# Side-chain swaps in a minibinder for a Pseudomonas DUF1826 protein

The starting design was a 65-residue minibinder that lay with its first and third helices against a DUF1826 domain-containing protein from Pseudomonas. All structures and effects here came from computational prediction, not measurement, and real binding may differ.

Target: MEASPNVLSSILEHDVNLAVWQRSLPSHIADFSALVLSLGQRLSDERVVDVHENTPVVLNDLLTGTQDLQGYEAFVADVTWLVEAFTCLVGARRLGLRLRVLQGAMCPRFHVDQVALRLLTTYAGTGSEWLSDPADADIPDRCHRLAEGDVALLKGENWSGNEGRGLVHRSPSATRESGRLLLSIDWLQ

Starting design: MTKEELEKKVKREFRRLKNFKGFNREPDKKFEEFLKKNKGKDPEEILREFLKFKIEFLKEAFNQR

The predicted pose of the binder on its target:
Amino acid sequence: MEASPNVLSSILEHDVNLAVWQRSLPSHIADFSALVLSLGQRLSDERVVDVHENTPVVLNDLLTGTQDLQGYEAFVADVTWLVEAFTCLVGARRLGLRLRVLQGAMCPRFHVDQVALRLLTTYAGTGSEWLSDPADADIPDRCHRLAEGDVALLKGENWSGNEGRGLVHRSPSATRESGRLLLSIDWLQ
Amino acid sequence: MTKEELEKKVKREFRRLKNFKGFNREPDKKFEEFLKKNKGKDPEEILREFLKFKIEFLKEAFNQR
């Protein structure tokens, strides 16, 4: 785990199942994310993004209904950068993008992803939890948590050579009254 | 993997790397040096070397964030 985005490239190393860029969100993005939660609505944006080698990624009308909130353009630029970085890391041609306002634990049990690689970041609210050792699932002191704004890359079972070694993680067990704004990006093709 | 399939894969990924919003000085020169250095190697070896090339290329681009 490092404060530099350079750590994200370490996910390409055979023995690395988790890469975490520890960042503080720029204030415009943090403020936007807090405003989104203050709306009190279950907002969701789920889409498939097809990526072409000569065309920039464009995320039209991301999180519809929030375009007039201060910081929207900075937020979209950040999500776009993360999509592009993800694409370049693994040479993805197709990915699944989800932005969701969650009021409770959607996936409260520890699990391993099937997709070869997932990116997670919590723009506002409590971050996802992960384990170094699956046997520690019932030991709270051995459960690690991603901080708000952290960008995590998690290998799943479909990563070549990673069978049985996928990273174990879950939604946070405690829910905040305000909810959480979660981005996930899945490598589909 | 055939040599032709390898060349298509590596060139496709390089074009995406080159267009990434980070900055890399003389990206085409770096890629031509990669190809020259790895000429004659078998496909599996070239892919391993390309992985190293990609990591270094992306680290430079990420530093511009």

The binder's Phe20, Leu58 and Phe62 covered a largely hydrophobic patch of target helix formed by Trp81, Ala85, Cys88 and Leu89. Its Arg12, Arg15 and Arg16 faced the target loops around Glu53 and Gly91, and its terminal Arg65 paired with target Asp78. Each step was made on the reference, meaning the best design up to that point.

## R15F+F20Q+K21D+K54R

Adding these swaps was predicted to make binding much weaker. No reliable pose emerged. Binder Arg15 had formed a salt bridge with target Glu53, which phenylalanine cannot do, and Phe20 had covered target Trp81 and Cys88, a surface probably ill suited to polar glutamine.

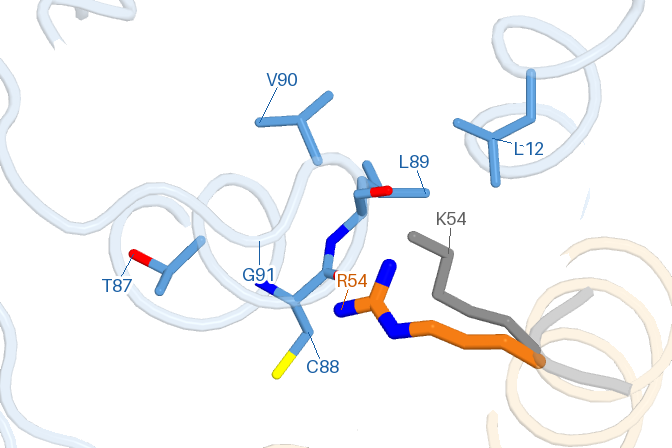
K54R near target Leu12 and Leu89, overlaid on the reference pose, with the old side chain gray, the new one orange and target residues blue. These views use one predicted model apiece and draw its polar contacts as dashes; a bond that most other predictions lack is treated as absent in the text.

## R12K+F20Y+L58V+F62Y

With this set, predicted binding was sharply diminished, and the binder could not be placed with confidence. The tyrosines brought hydroxyls to rings that had rested on target Trp81 and Ala85, and valine shortened the side chain reaching target Cys88 and Leu89. Either change may have spoiled a close fit.

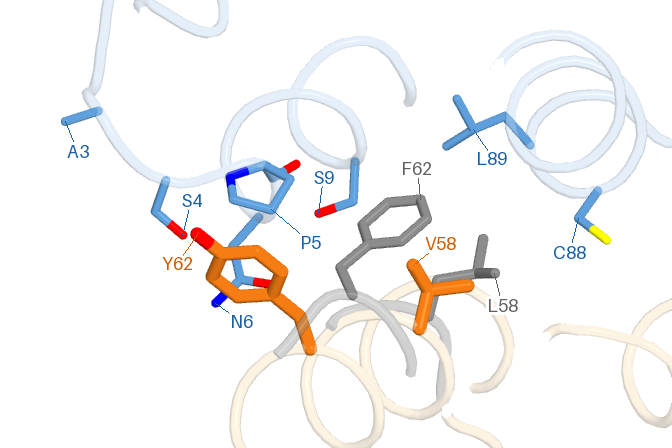
F62Y+L58V near target Pro5, Asn6 and Leu89, overlaid on the reference pose.

## K54V+I55V+L58Q+F62P

After these swaps, the binder was expected to hold on far more loosely than the reference. Its position became uncertain. All the replaced residues had packed against target Leu12 or Leu89, and proline may also have distorted the binder's third helix.

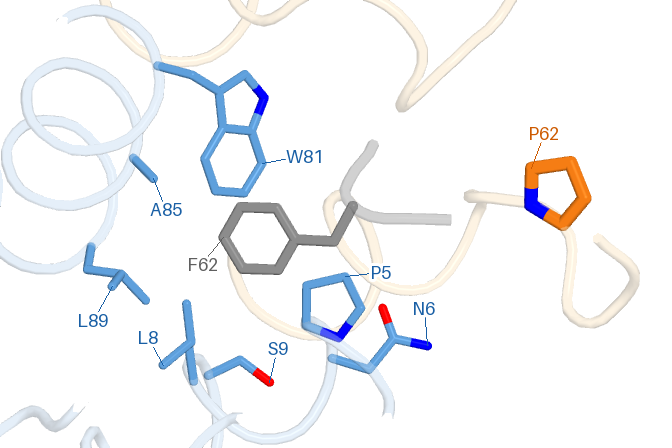
F62P near target Pro5, Trp81 and Leu89, overlaid on the reference pose.

## L17M+N63S

This pair was predicted to make binding much tighter, and it became the reference. Binder Met17 packed against target Cys88, which leucine had only grazed, perhaps thanks to its longer, flexible chain. Binder Ser63 kept a hydrogen bond to target Asn6, now involving backbone. Binder Arg16 also traded bonds to the backbone of target Gly91 and Ala92 for one to His52. Neither swap was tested alone.

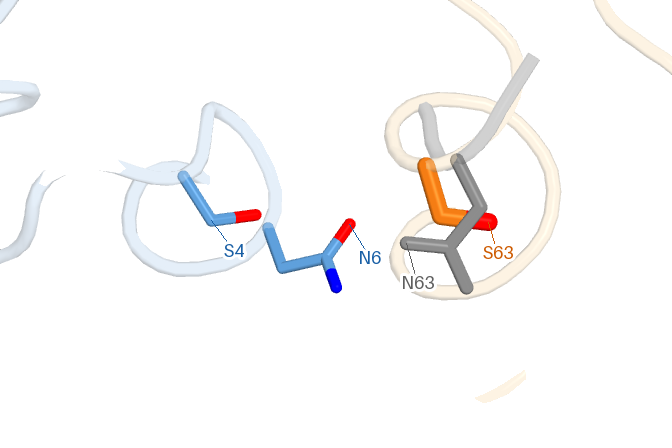
N63S beside target Ser4 and Asn6.

## E13Q+R16K+I55T+K59F

Computed binding was essentially unaffected here, so the reference stayed. Binder Lys16 kept arginine's charge, its packing and its bond to the backbone of target Thr55, though not the bond to His52. Gln13 and Phe59 kept their predecessors' partners, while binder position 55 shifted from target Leu12 to Ser9.

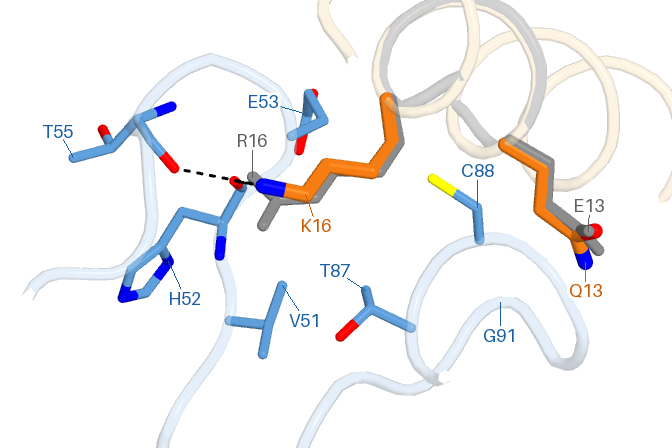
R16K+E13Q among target Val51, Glu53, Thr87 and Gly91.

## F20H+K21R+L51F+R65Q

The modelled hold on the target was far looser than the reference's, with no dependable pose. Histidine made binder position 20 more polar where it had met target Trp81 and Ala85, and Gln65 lacked the charge to pair with target Asp78. The other positions had made little contact.

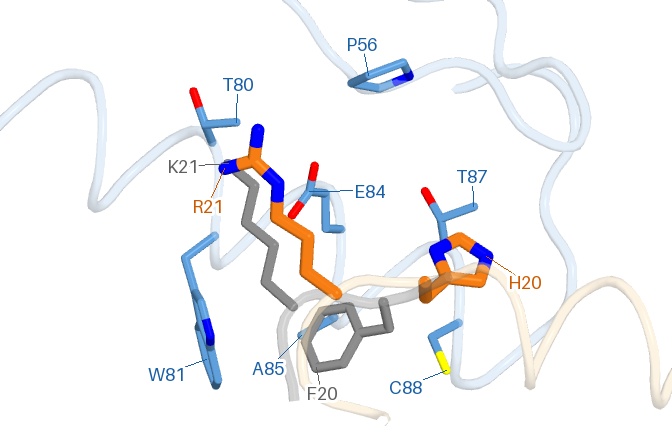
F20H+K21R near target Trp81, Glu84 and Cys88.

## R16L+K54M

These swaps were expected to weaken binding greatly, and no clear pose was found. Binder Arg16 had hydrogen-bonded to the backbone of target His52 and Thr55, and Lys54 to that of target Leu89. Hydrophobic replacements cannot donate such side-chain bonds, which may explain the loss.

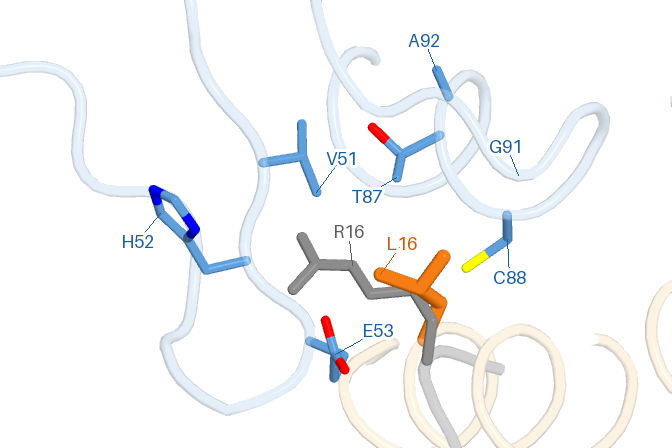
R16L near target Val51, His52 and Glu53.

## E13K+L51I

Predicted binding fell steeply with this pair. Binder Lys13 lost glutamate's contact with target Gly91, and Ile51 only brushed target Leu12. Binder Arg12 left target Glu53 and Arg93, while Arg16 lost its bond to target His52 and approached Arg93. Extra positive charge plausibly unsettled an already basic region.

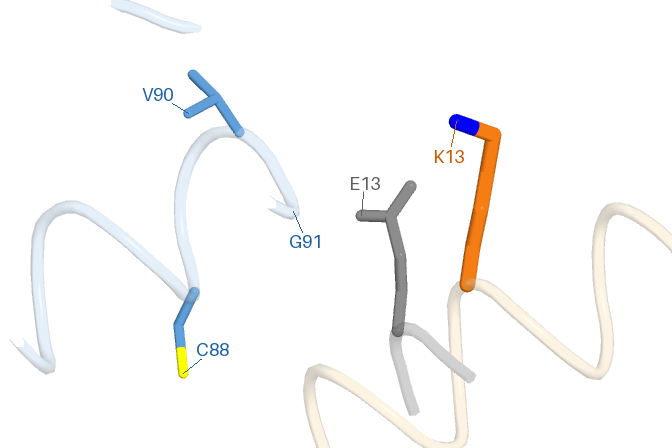
E13K near target Cys88, Val90 and Gly91.

## R12W+N19I+P27L+R65Y

After these swaps, the binder was predicted to hold on more tightly, and this became the reference. Binder Trp12 spread across target Val51, Glu53, Gly91, Ala92 and Arg93, ending a like-charge encounter with the last. Ile19 packed on target Asn54, Thr55 and Pro56, where asparagine had scarcely reached.

Binder Tyr65 stayed on target Trp21 and Trp81, replaced the Asp78 salt bridge with a hydrogen bond, and removed a positive charge near target Arg23. Leu27 made no lasting contact. Elsewhere, binder Arg16 gained a salt bridge to target Glu84, and Met17 came off target Cys88.

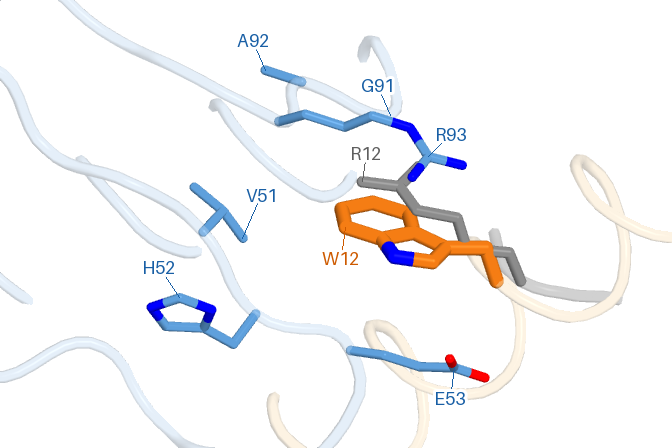
R12W among target Val51, Glu53, Gly91 and Arg93.

## R16D+F20H+K59S+Y65I

Adding this set was predicted to make binding much weaker, leaving the pose unresolved. Binder Asp16 put a negative charge where arginine had paired with target Glu84, probably causing repulsion. Binder Phe20 and Tyr65, both neighbours of target Trp81, were lost too.

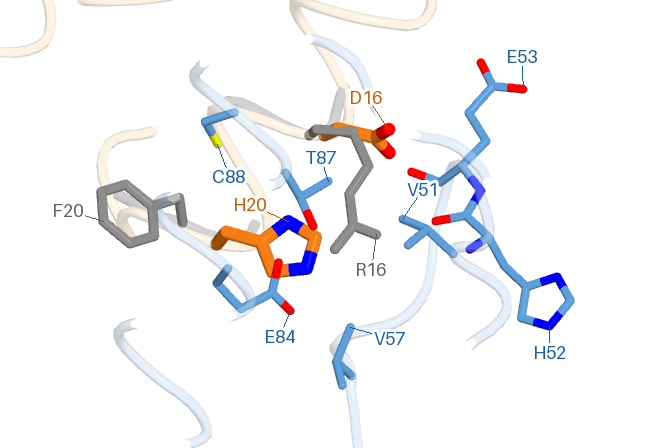
R16D+F20H near target Glu53, Glu84 and Cys88, overlaid on the reference pose.

## E7L+W12R

Computed binding was greatly diminished. Binder Arg12 hardly reached target Glu53, giving up tryptophan's broad coverage, and Arg16 moved from target Val51, His52 and Glu53 toward the like-charged Arg93. Binder position 7 had no stable contact either way, so W12R was the likelier cause.

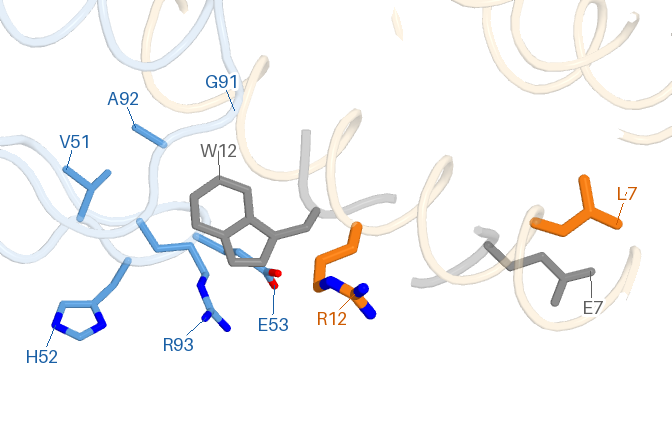
W12R+E7L, with target Val51, Glu53 and Arg93.

## K54V+F62W

With this pair, the expected grip was far looser than the reference's, and no pose was convincing. Valine could not reach out as binder Lys54 had to the backbone of target Leu89. Tryptophan may have fitted poorly where binder Phe62 had nestled among target Pro5, Leu8, Trp81 and Leu89.

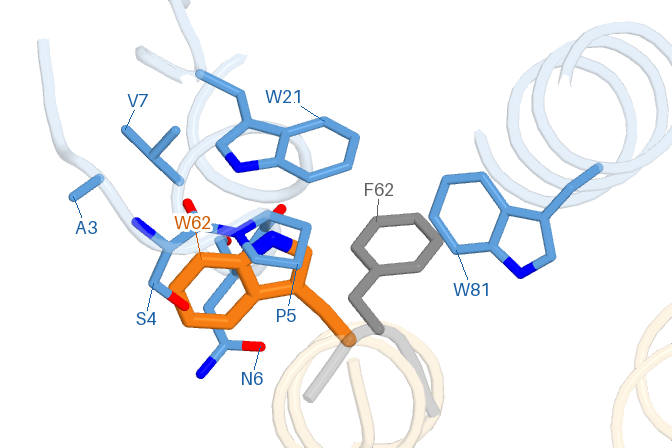
F62W near target Pro5, Asn6 and Trp81, overlaid on the reference pose.

## I19Y+I55Y+L58W+F62I

These swaps were predicted to weaken binding severely. The binder had no settled placement. Large rings replaced aliphatic side chains that had met target Pro56, Leu12 and Cys88, while binder position 62 lost its ring. Hydrophobicity without the matching shape was apparently not enough.

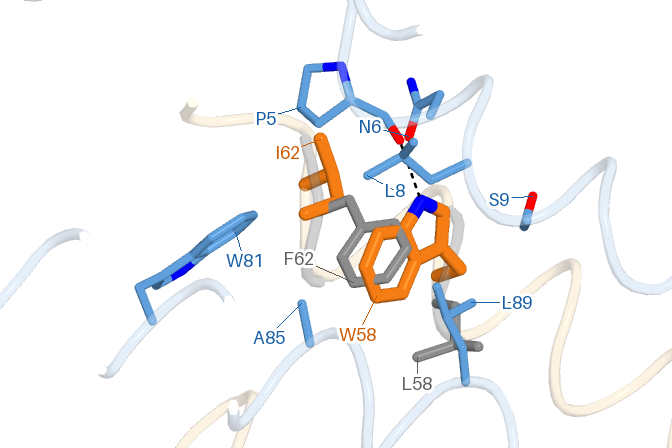
L58W+F62I near target Trp81, Ala85 and Leu89.

## K11Y+W12R

Modelled binding dropped sharply. Binder Tyr11 found no steady partner, Arg12 only skimmed target Glu53 and Arg93, and Arg16 drifted from target Val51 and His52 to Gly91 and Ala92. Together with E7L+W12R, this suggested that binder Trp12 both supplied packing and helped position Arg16.

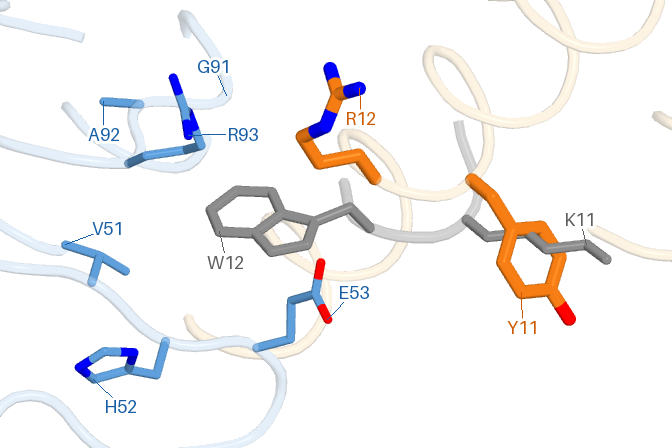
W12R+K11Y, with target Glu53, Gly91 and Arg93.

## R15Y+F20W+F62W+Y65R

After this set, the binder was expected to hold on far more loosely. Binder Tyr15 lost the salt bridge to target Glu53, and Trp62 missed target Ser9 and Leu89, although Trp20 kept phenylalanine's partners. Binder Arg65 regained the salt bridge to target Asp78 but sat near Arg23 again. Binder Leu58 also left target Cys88, hinting that the bigger rings disturbed the packing.

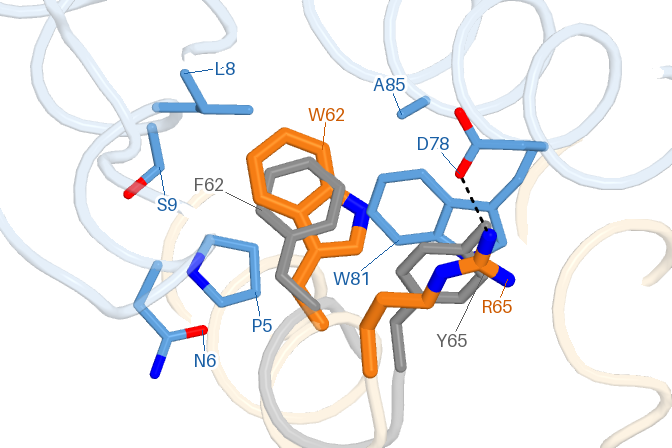
F62W+Y65R near target Pro5, Asp78 and Trp81.

## F20M+K54R+L58Q+F62Y

Adding these swaps was predicted to make binding much weaker, with no trustworthy pose. They altered much of the binder's cover over target Trp81, Cys88 and Leu89, removing one ring and introducing polar groups. The damage could not be traced to any one swap.

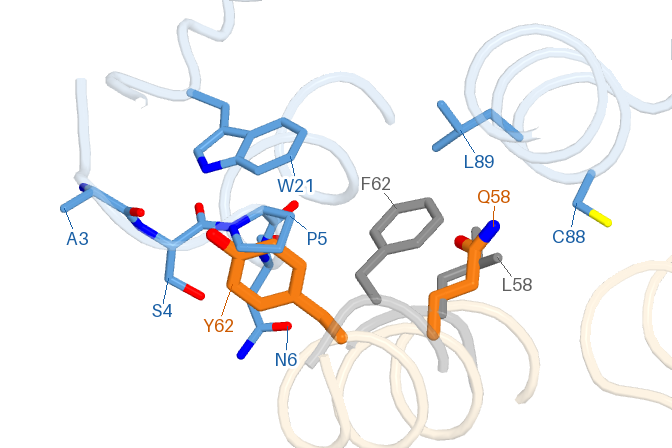
F62Y+L58Q near target Pro5, Cys88 and Leu89, overlaid on the reference pose.

## W12V+E13L+L58K+Y65A

Predicted binding was heavily reduced, and the pose was left in doubt. Binder Val12 and Ala65 were probably too small to replace the rings on target Arg93 and Trp81, and Lys58 brought charge to the site facing target Cys88 and Leu89.

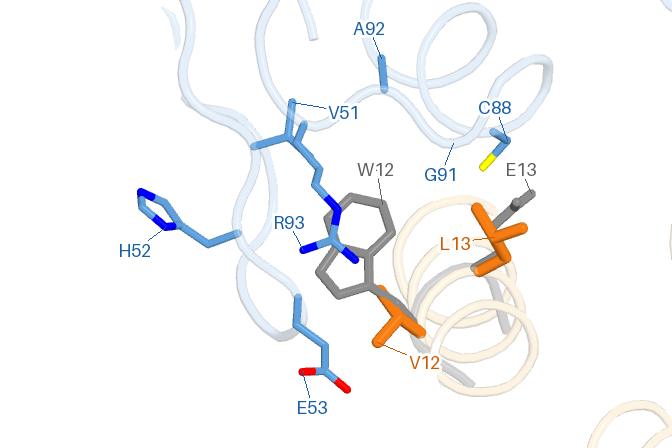
W12V+E13L near target Val51, Gly91 and Arg93, overlaid on the reference pose.

## The resulting design

The best design combined L17M+N63S with R12W+N19I+P27L+R65Y. It had a confidently modelled interface and was predicted to bind far better than the start.

Final sequence: MTKEELEKKVKWEFRRMKIFKGFNRELDKKFEEFLKKNKGKDPEEILREFLKFKIEFLKEAFSQY

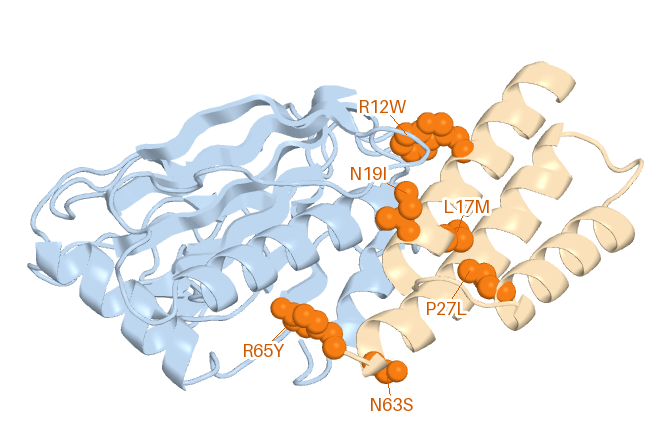
The final complex, with the target pale blue, the binder pale orange and side chains that differ from the start as orange spheres.

## What the target wants

The predictions favored binder Phe20, Leu58 and Phe62 over the target's hydrophobic helical patch. Every set that changed one of them, whether in size or polarity, fared much worse, though swaps always came in groups.

At the target loops, they favored a broad aromatic at binder position 12 and a long, positive hydrogen-bond donor at 16, where lysine seemed tolerable. Binder Arg15 paired with target Glu53, and Lys54 bonded to the backbone of target Leu89. Binder Met17, Ile19, Ser63 and Tyr65 arrived in favorable sets, without individual credit.

The predictions argued against extra positive charge near target Arg93, acidic or hydrophobic residues at binder position 16, and polar or oversized side chains over target Cys88 and Leu89.